The target is a four helix bundle protein from an unclassified *Microcoleus*, and both chains are numbered sequentially as shown.

Target sequence: MSHREQYIWQRGIYLCQLCYELTKSFHPSELYGITSQIRCASVSIPANIAEGYGRVTRQEYIRYLRIALGSLRELDTHLVISEKVGFAAL

Starting nanobody: EVQLVESGGGLVQPGGSLRLSCAASGSISSLDIYAWYRQAPGKGRELVAGIYLLAVTKYADSVKGRFTISRDNAKNTLYLQMNSLRPEDTAVYYCAFEGVIGLDPDPWDYWGQGTLVTVSS

The structures and the effects described here were all computed by a prediction model, not measured, and may not reflect real binding.

The first round combined three swaps, S30→W, G102→I and L103→F, and the result was a predicted loss against the incumbent, which stayed as it was. S30, in the first variable loop (CDR1), had hydrogen-bonded to target D76. In the third loop (CDR3), G102 only grazed target I8 and R11, while L103 packed against I8, I49, A68 and L69. The model gave no trustworthy placement for the variant, so its new contacts are unknown. All three side chains grew, and crowding is a possible reason, but the swaps cannot be separated.

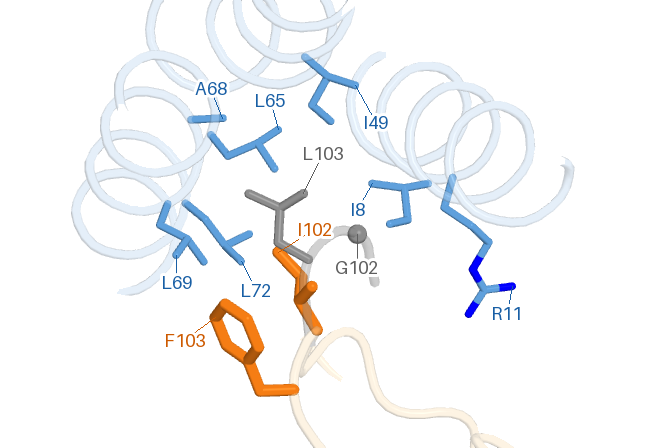
Close-up of L103→F and G102→I laid onto the earlier design's pose, with the old side chains gray, the new ones orange and target residues including I8, R11, I49, A68 and L69 blue. Only one of the repeated predictions is pictured each time, with dashes for its possible hydrogen bonds; the text follows the consensus of the predictions, so the two can differ.

In the second round S30→A was tried alone, and it too brought a predicted loss, so the incumbent was kept. The serine's hydrogen bond to target D76 was the contact at stake. Alanine has no hydroxyl and cannot make that bond through its side chain, which probably accounts for some of the drop, although the variant's own pose was too uncertain to read.

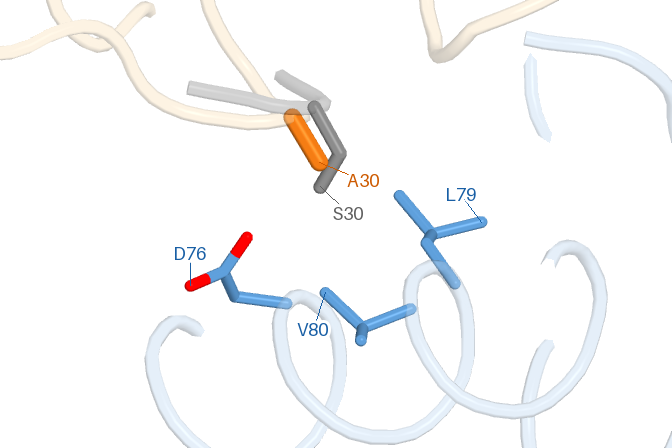
Close-up of S30→A, with target residues D76, L79 and V80.

Round three paired L31→V in CDR1 with L53→E in the second loop (CDR2). The pair gave a predicted loss and was not carried forward. L31 had packed on target L72 and D76, and L53 on the greasy trio L15, L18 and C19. No reliable pose emerged for the variant. A charged glutamate is a poor match for those oily neighbors, which may explain part of the result, but the smaller valine could also have contributed.

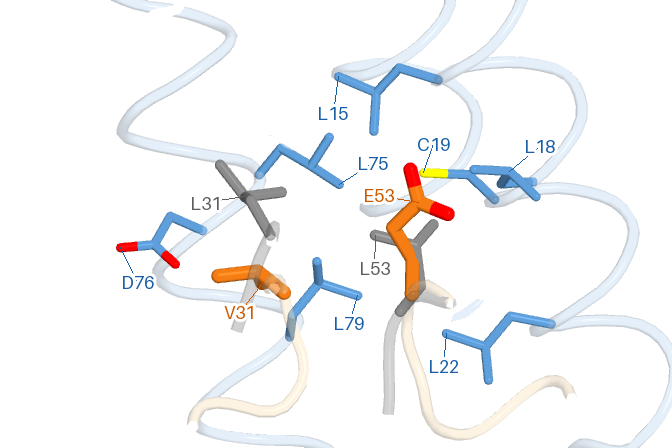
Close-up of L53→E and L31→V laid onto the earlier design's pose, with target residues including L15, L18, C19, L72's neighbor L75, and D76.

The next round joined L53→K to two CDR3 swaps, I101→P and L103→Y; a predicted loss followed, and the incumbent stood. Leucine at 53 still faced target L15, L18 and C19, I101 lay against R11 and L15, and L103 against I8, I49, A68 and L69. With the variant's placement unsettled, the contacts cannot divide the blame. Lysine's positive charge among nonpolar side chains is one likely problem.

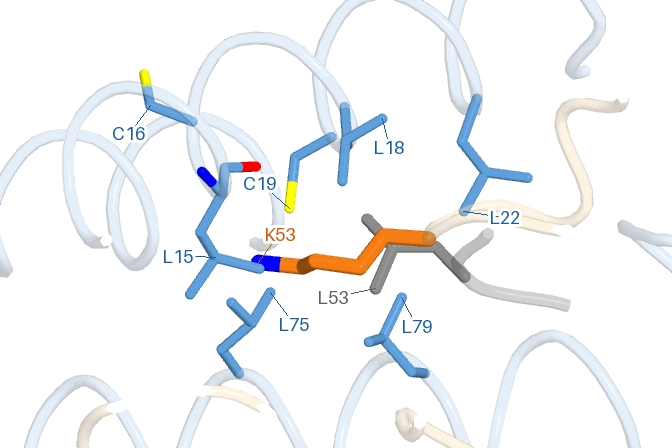
Close-up of L53→K laid onto the earlier design's pose, with target residues including L15, L18, C19 and L79.

Round five changed one CDR2 residue, L54→I, and produced a predicted gain, making the variant the new incumbent. L54 had packed on target L79, E83 and A88. I54 kept all three and added L22, while neighboring I51 came to rest on L90. The two side chains are equal in size and equally nonpolar, so the benefit may lie in isoleucine's different branching suiting this surface better.

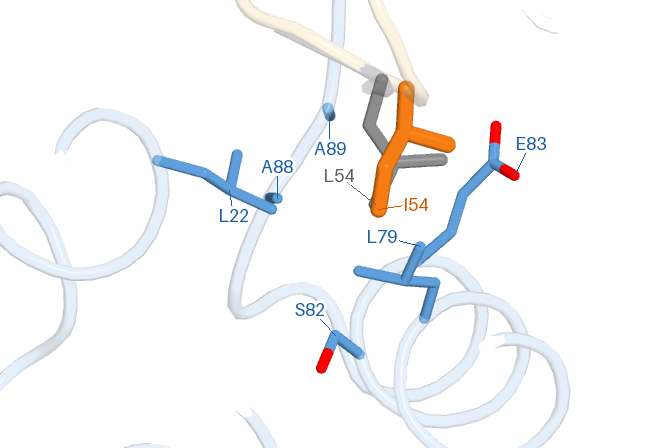
Close-up of L54→I, with target residues including L22, L79, E83 and A88.

V56→A, also in CDR2, was the sixth round's only swap. It caused a large predicted loss and was dropped. Valine had packed on target E21 and L22, covering the nonpolar part of that surface. Alanine is smaller and offers less to bury, a plausible reason for the fall, though the model reached no dependable pose that would show what remained.

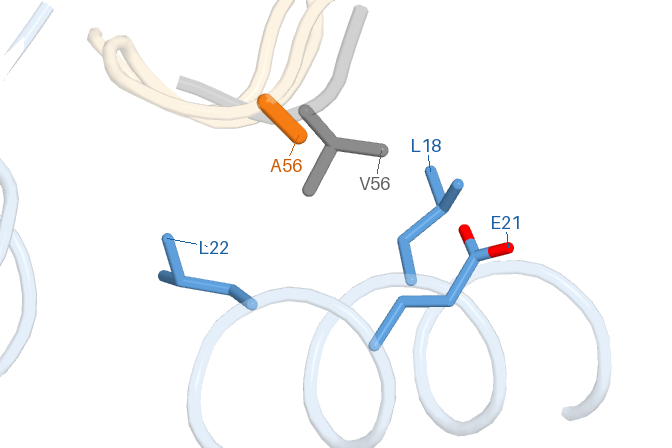
Close-up of V56→A, with target residues L18, E21 and L22.

In round seven Y52→R in CDR2 was combined with L103→D in CDR3, and the outcome was a large predicted loss; the incumbent was unchanged. Y52 had packed on target Y14 and L18, while in this pose L103 only brushed I8 and L69. Both swaps put a charge where an uncharged side chain had faced largely nonpolar neighbors, which probably hurt. How much each one cost cannot be told, and the variant's contacts were not resolved.

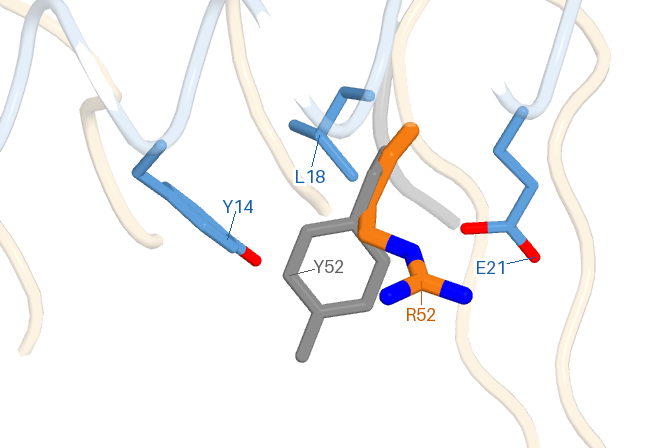
Close-up of Y52→R, with target residues Y14, L18 and E21.

Round eight returned to position 53 with a single swap, L53→Y, and again there was a large predicted loss, leaving the incumbent in place. Leucine's contacts were target L15, L18 and C19. Tyrosine is aromatic but also much bulkier and carries a hydroxyl, so it may not have fitted the space leucine filled. The absence of a confident pose leaves that as a guess.

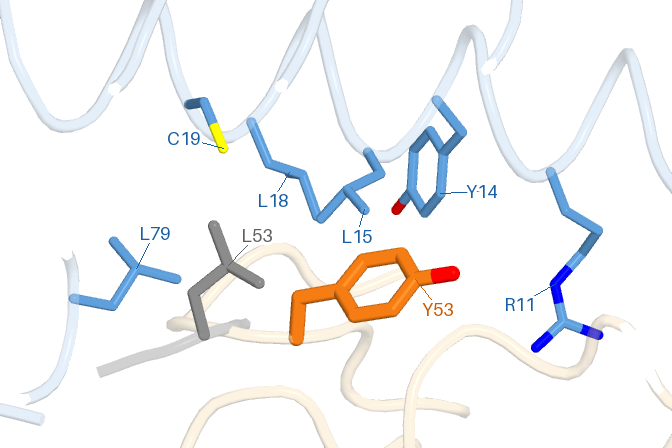
Close-up of L53→Y, with target residues including L15, L18, C19 and L79.

Three swaps came together in the ninth round: Y52→T and K58→R in CDR2, and P105→R in CDR3. They brought a large predicted loss, and none was kept. Y52 had packed on target Y14 and L18, K58 had formed a salt bridge with E21, and P105 had no lasting contact. Arginine keeps lysine's positive charge, so the loss of tyrosine's large ring is the more obvious suspect, but with no clear pose the round cannot settle it.

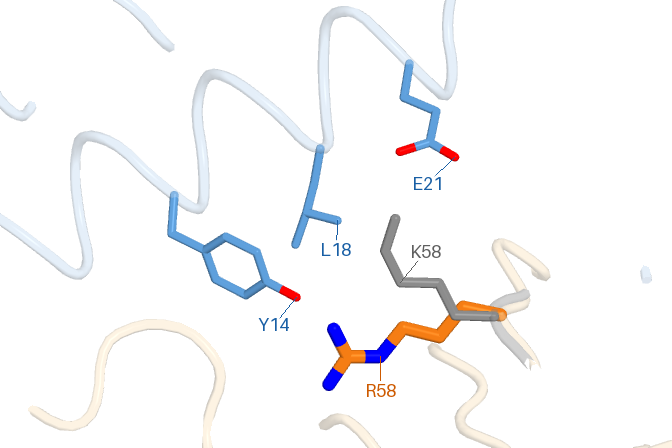
Close-up of K58→R laid onto the earlier design's pose, with target residues Y14, L18 and E21.

Round ten tested position 52 by itself with Y52→V, which gave a predicted loss, and the incumbent held. The tyrosine was still lying against target Y14 and L18. Valine is nonpolar, but it is smaller and has no aromatic ring, so it probably covered less of this pair. Its actual contacts could not be modelled with confidence.

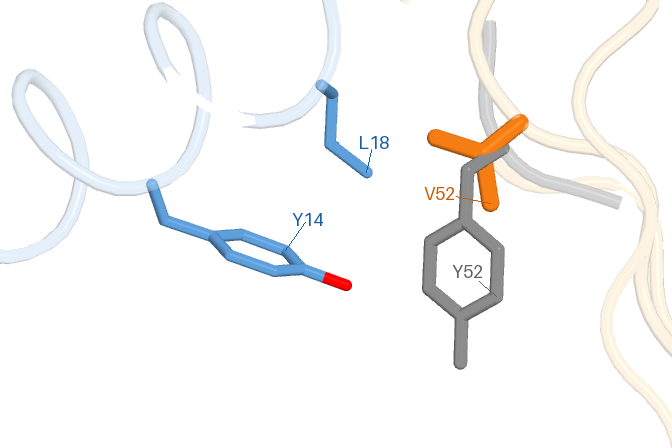
Close-up of Y52→V, with target residues Y14 and L18.

The eleventh round altered three CDR3 positions at once, I101→V, G102→N and D104→G. It yielded a large predicted gain and became the incumbent. I101 had packed on target R11, G12, L15 and L72, and V101 retained only R11 and L15. N102 lightly touched R4 and I8, where the glycine had touched I8 alone, and position 104 had no steady contact before or after. Elsewhere L103 gained A68 and W108 gained Y7. The loop may have settled better as a whole, but the credit belongs to the trio, not to any one swap.

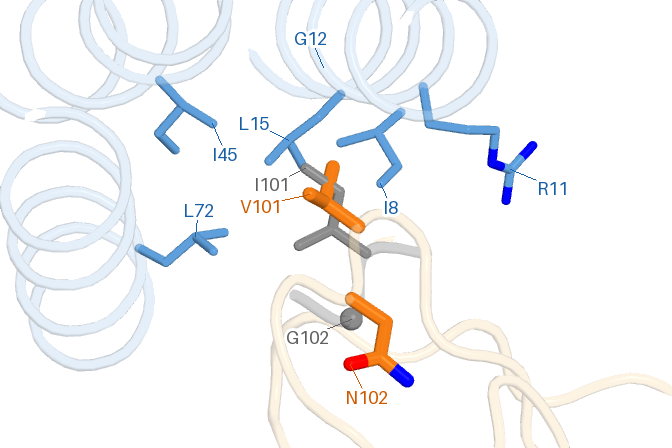
Close-up of I101→V and G102→N, with target residues including I8, R11, G12, L15 and L72.

Next came S30→H with A55→V, a swap in each of CDR1 and CDR2, for a predicted loss that left the incumbent standing. The binder shifted on the target. S30 had barely reached V80, and H30 reached nothing steadily. A55 had packed on A88 and A89, whereas V55 met L79, E83 and L90. L53 traded L18 and C19 for L72 and L75, I54 picked up D76, and I51 lost L90. The added bulk may have forced the shift, but the contacts do not show which swap was responsible.

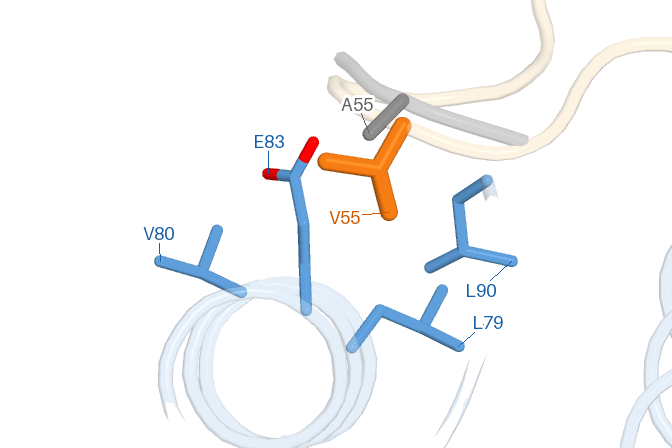
Close-up of A55→V, with the old binder laid onto the new pose and target residues L79, V80, E83 and L90.

Round thirteen was I54→D in CDR2, and it led to a large predicted loss, so isoleucine stayed. I54 had packed on target L79, E83 and A88. Aspartate is polar and negatively charged, so it would suit L79 and A88 poorly and would be expected to repel the like-charged E83. The variant's pose was not reliable enough to confirm this.

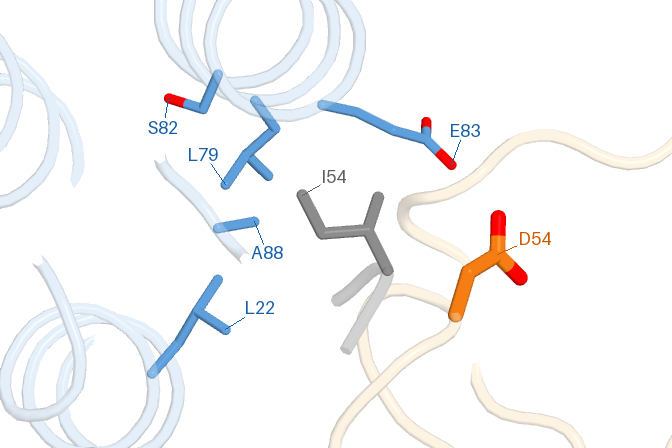
Close-up of I54→D, with target residues including L22, L79, E83 and A88.

D32→S in CDR1 and V56→I in CDR2 were swapped together in round fourteen, a predicted gain that set a new incumbent. Position 32 had no steady target contact with either residue. V56 had packed on target E21 and L22, and I56 kept both and added L18, while S29 gained a hydrogen bond to D76. Isoleucine's extra bulk probably helped cover the greasy surface, though D32→S may have contributed as well.

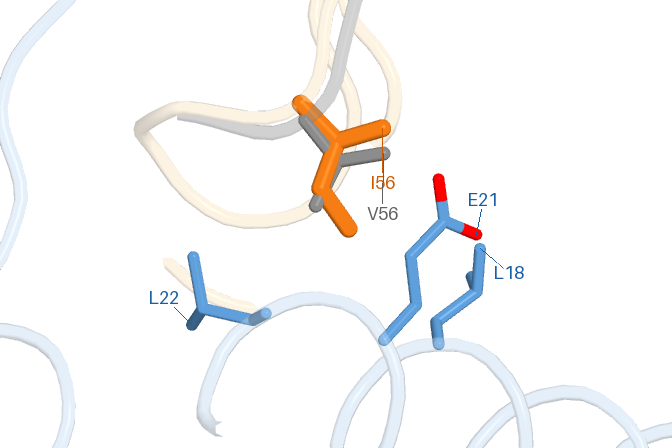
Close-up of V56→I, with target residues L18, E21 and L22.

Round fifteen replaced a CDR3 glycine, G99→Y, and the predicted gain made this version the incumbent. G99 had barely touched target R11, whereas Y99 hydrogen-bonded to it through its backbone, not its ring. E98 formed a salt bridge with the same arginine, L31 packed on L79 and W108 on I8, while S29 lost its bond to D76. Any residue other than glycine makes the backbone less flexible, which may have steadied this stretch.

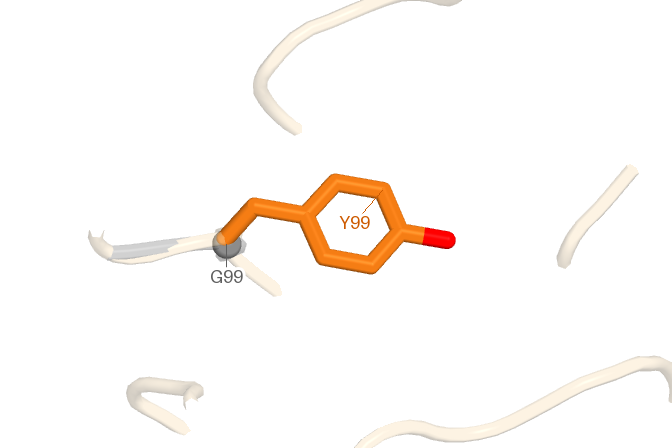
Close-up of G99→Y, where no target residue is near enough to be drawn.

S29→P in CDR1 followed, with no real predicted change, and the incumbent was retained. S29 had only grazed target D76, and P29 touched nothing steadily. S30 lost all its hydrogen bonds to D76, yet L53 gained L15 and R71, in the framework, gained L90. These new nonpolar contacts may have offset the lost bonds.

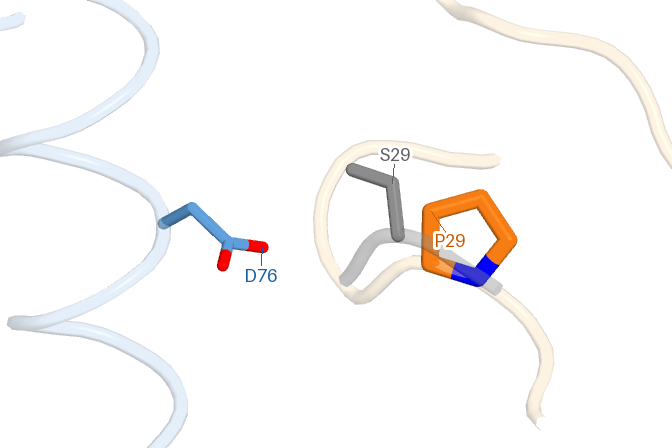
Close-up of S29→P, with target residue D76.

Round seventeen tried L53→N, and a large predicted loss followed; leucine remained. L53 had packed on target L18, C19 and L79, but N53 merely skimmed D76. Nearby, I54 lost L22 and E83, and A55 exchanged A89 for L90. Asparagine is polar and a poor partner for the nonpolar side chains leucine had covered, which fits the drop.

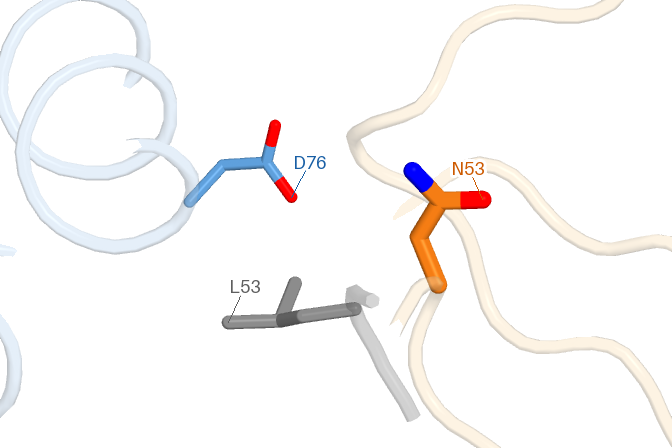
Close-up of L53→N, with the old binder laid onto the new pose and target residue D76.

In the eighteenth round I33→Y in CDR1 was joined to E98→Q in CDR3. The pair produced a large predicted loss and was discarded. I33 had lightly touched target R11 and Y14, and Y33 had no steady contact. E98 lost its salt bridge with R11, as expected, since glutamine is uncharged. L103 also lost L72. The missing charge pair is a likely contributor, but the tyrosine cannot be cleared.

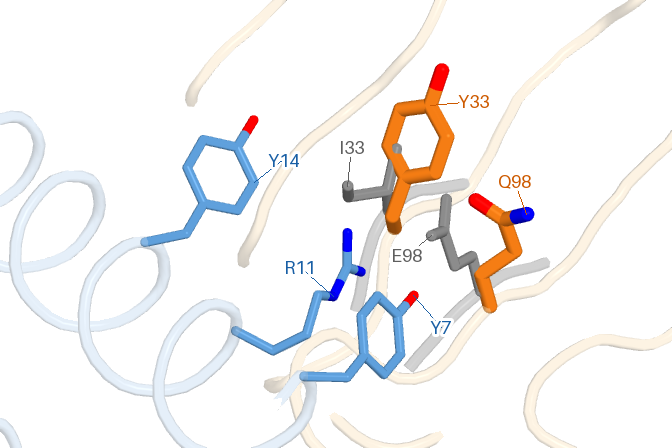
Close-up of I33→Y and E98→Q, with target residues Y7, R11 and Y14.

Round nineteen took Y99→W, and the prediction was essentially level with the incumbent, which was kept. Tryptophan preserved the backbone hydrogen bond to target R11. Because that bond does not involve the side chain, exchanging one large aromatic residue for another probably mattered little.

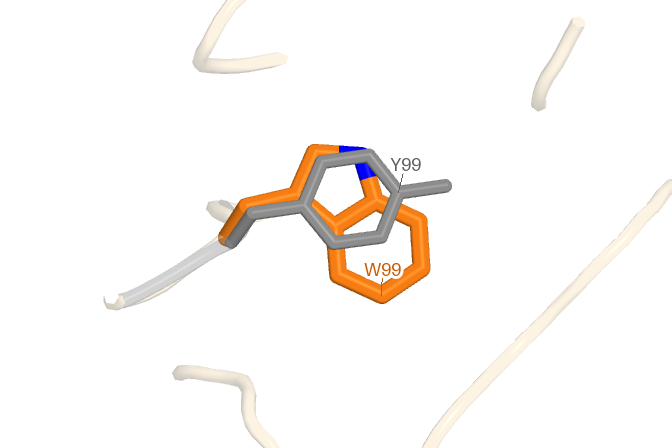
Close-up of Y99→W, where no target residue is near enough to be drawn.

The best design overall was therefore the one from round fifteen, carrying L54→I, I101→V, G102→N, D104→G, D32→S, V56→I and G99→Y, with a large predicted gain over the start.

Final nanobody: EVQLVESGGGLVQPGGSLRLSCAASGSISSLSIYAWYRQAPGKGRELVAGIYLIAITKYADSVKGRFTISRDNAKNTLYLQMNSLRPEDTAVYYCAFEYVVNLGPDPWDYWGQGTLVTVSS

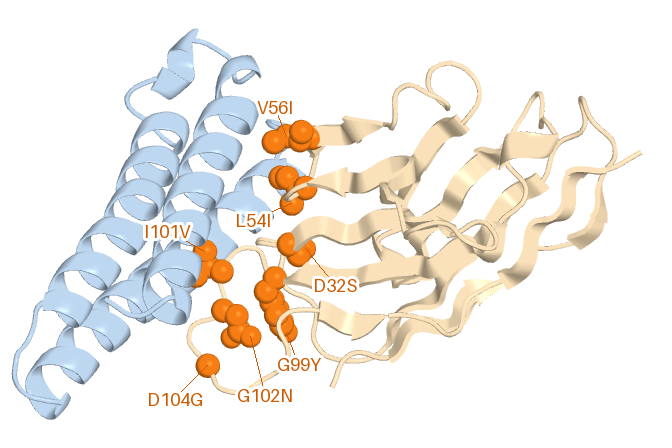
The whole final complex, with the target pale blue, the binder pale orange and the side chains that differ from the start shown as orange spheres.

Taken together, the predictions favored a binder that laid a nonpolar CDR2 across the target's helices and framed it with a few well-placed polar contacts. Position 53 had the clearest demand. Leucine there covered target L18, C19 and L79 in the final model, and tyrosine and asparagine each brought a large predicted loss on their own; glutamate and lysine also fared worse, though in company with other swaps. Position 54 favored isoleucine over leucine and did not tolerate aspartate. Position 56 needed more bulk than alanine, and isoleucine looked promising, with the caveat that it arrived alongside D32→S. At position 52 the predictions favored tyrosine against target L18: valine alone was worse, and arginine and threonine failed only in combinations.

In CDR3, V101 and L103 faced mainly nonpolar target residues along with R11. The valine came with two other swaps, and no replacement for L103 was tested alone, so the preference for leucine there is tentative. Position 99 favored tyrosine over glycine, and tryptophan served about equally well.

Among the polar contacts, E98 paired with target R11 and K58 with E21. Keeping those charges is sensible, but both positions were changed only alongside others. R71 and N73, which both contact E83, were never varied. S30 is less clear: alanine was predicted to be worse, yet S29→P removed its hydrogen bonds to D76 at no evident cost. What the predictions most advise avoiding is a charged or strongly polar side chain at 53 or 54, or a side chain at 56 too small to cover its neighbors.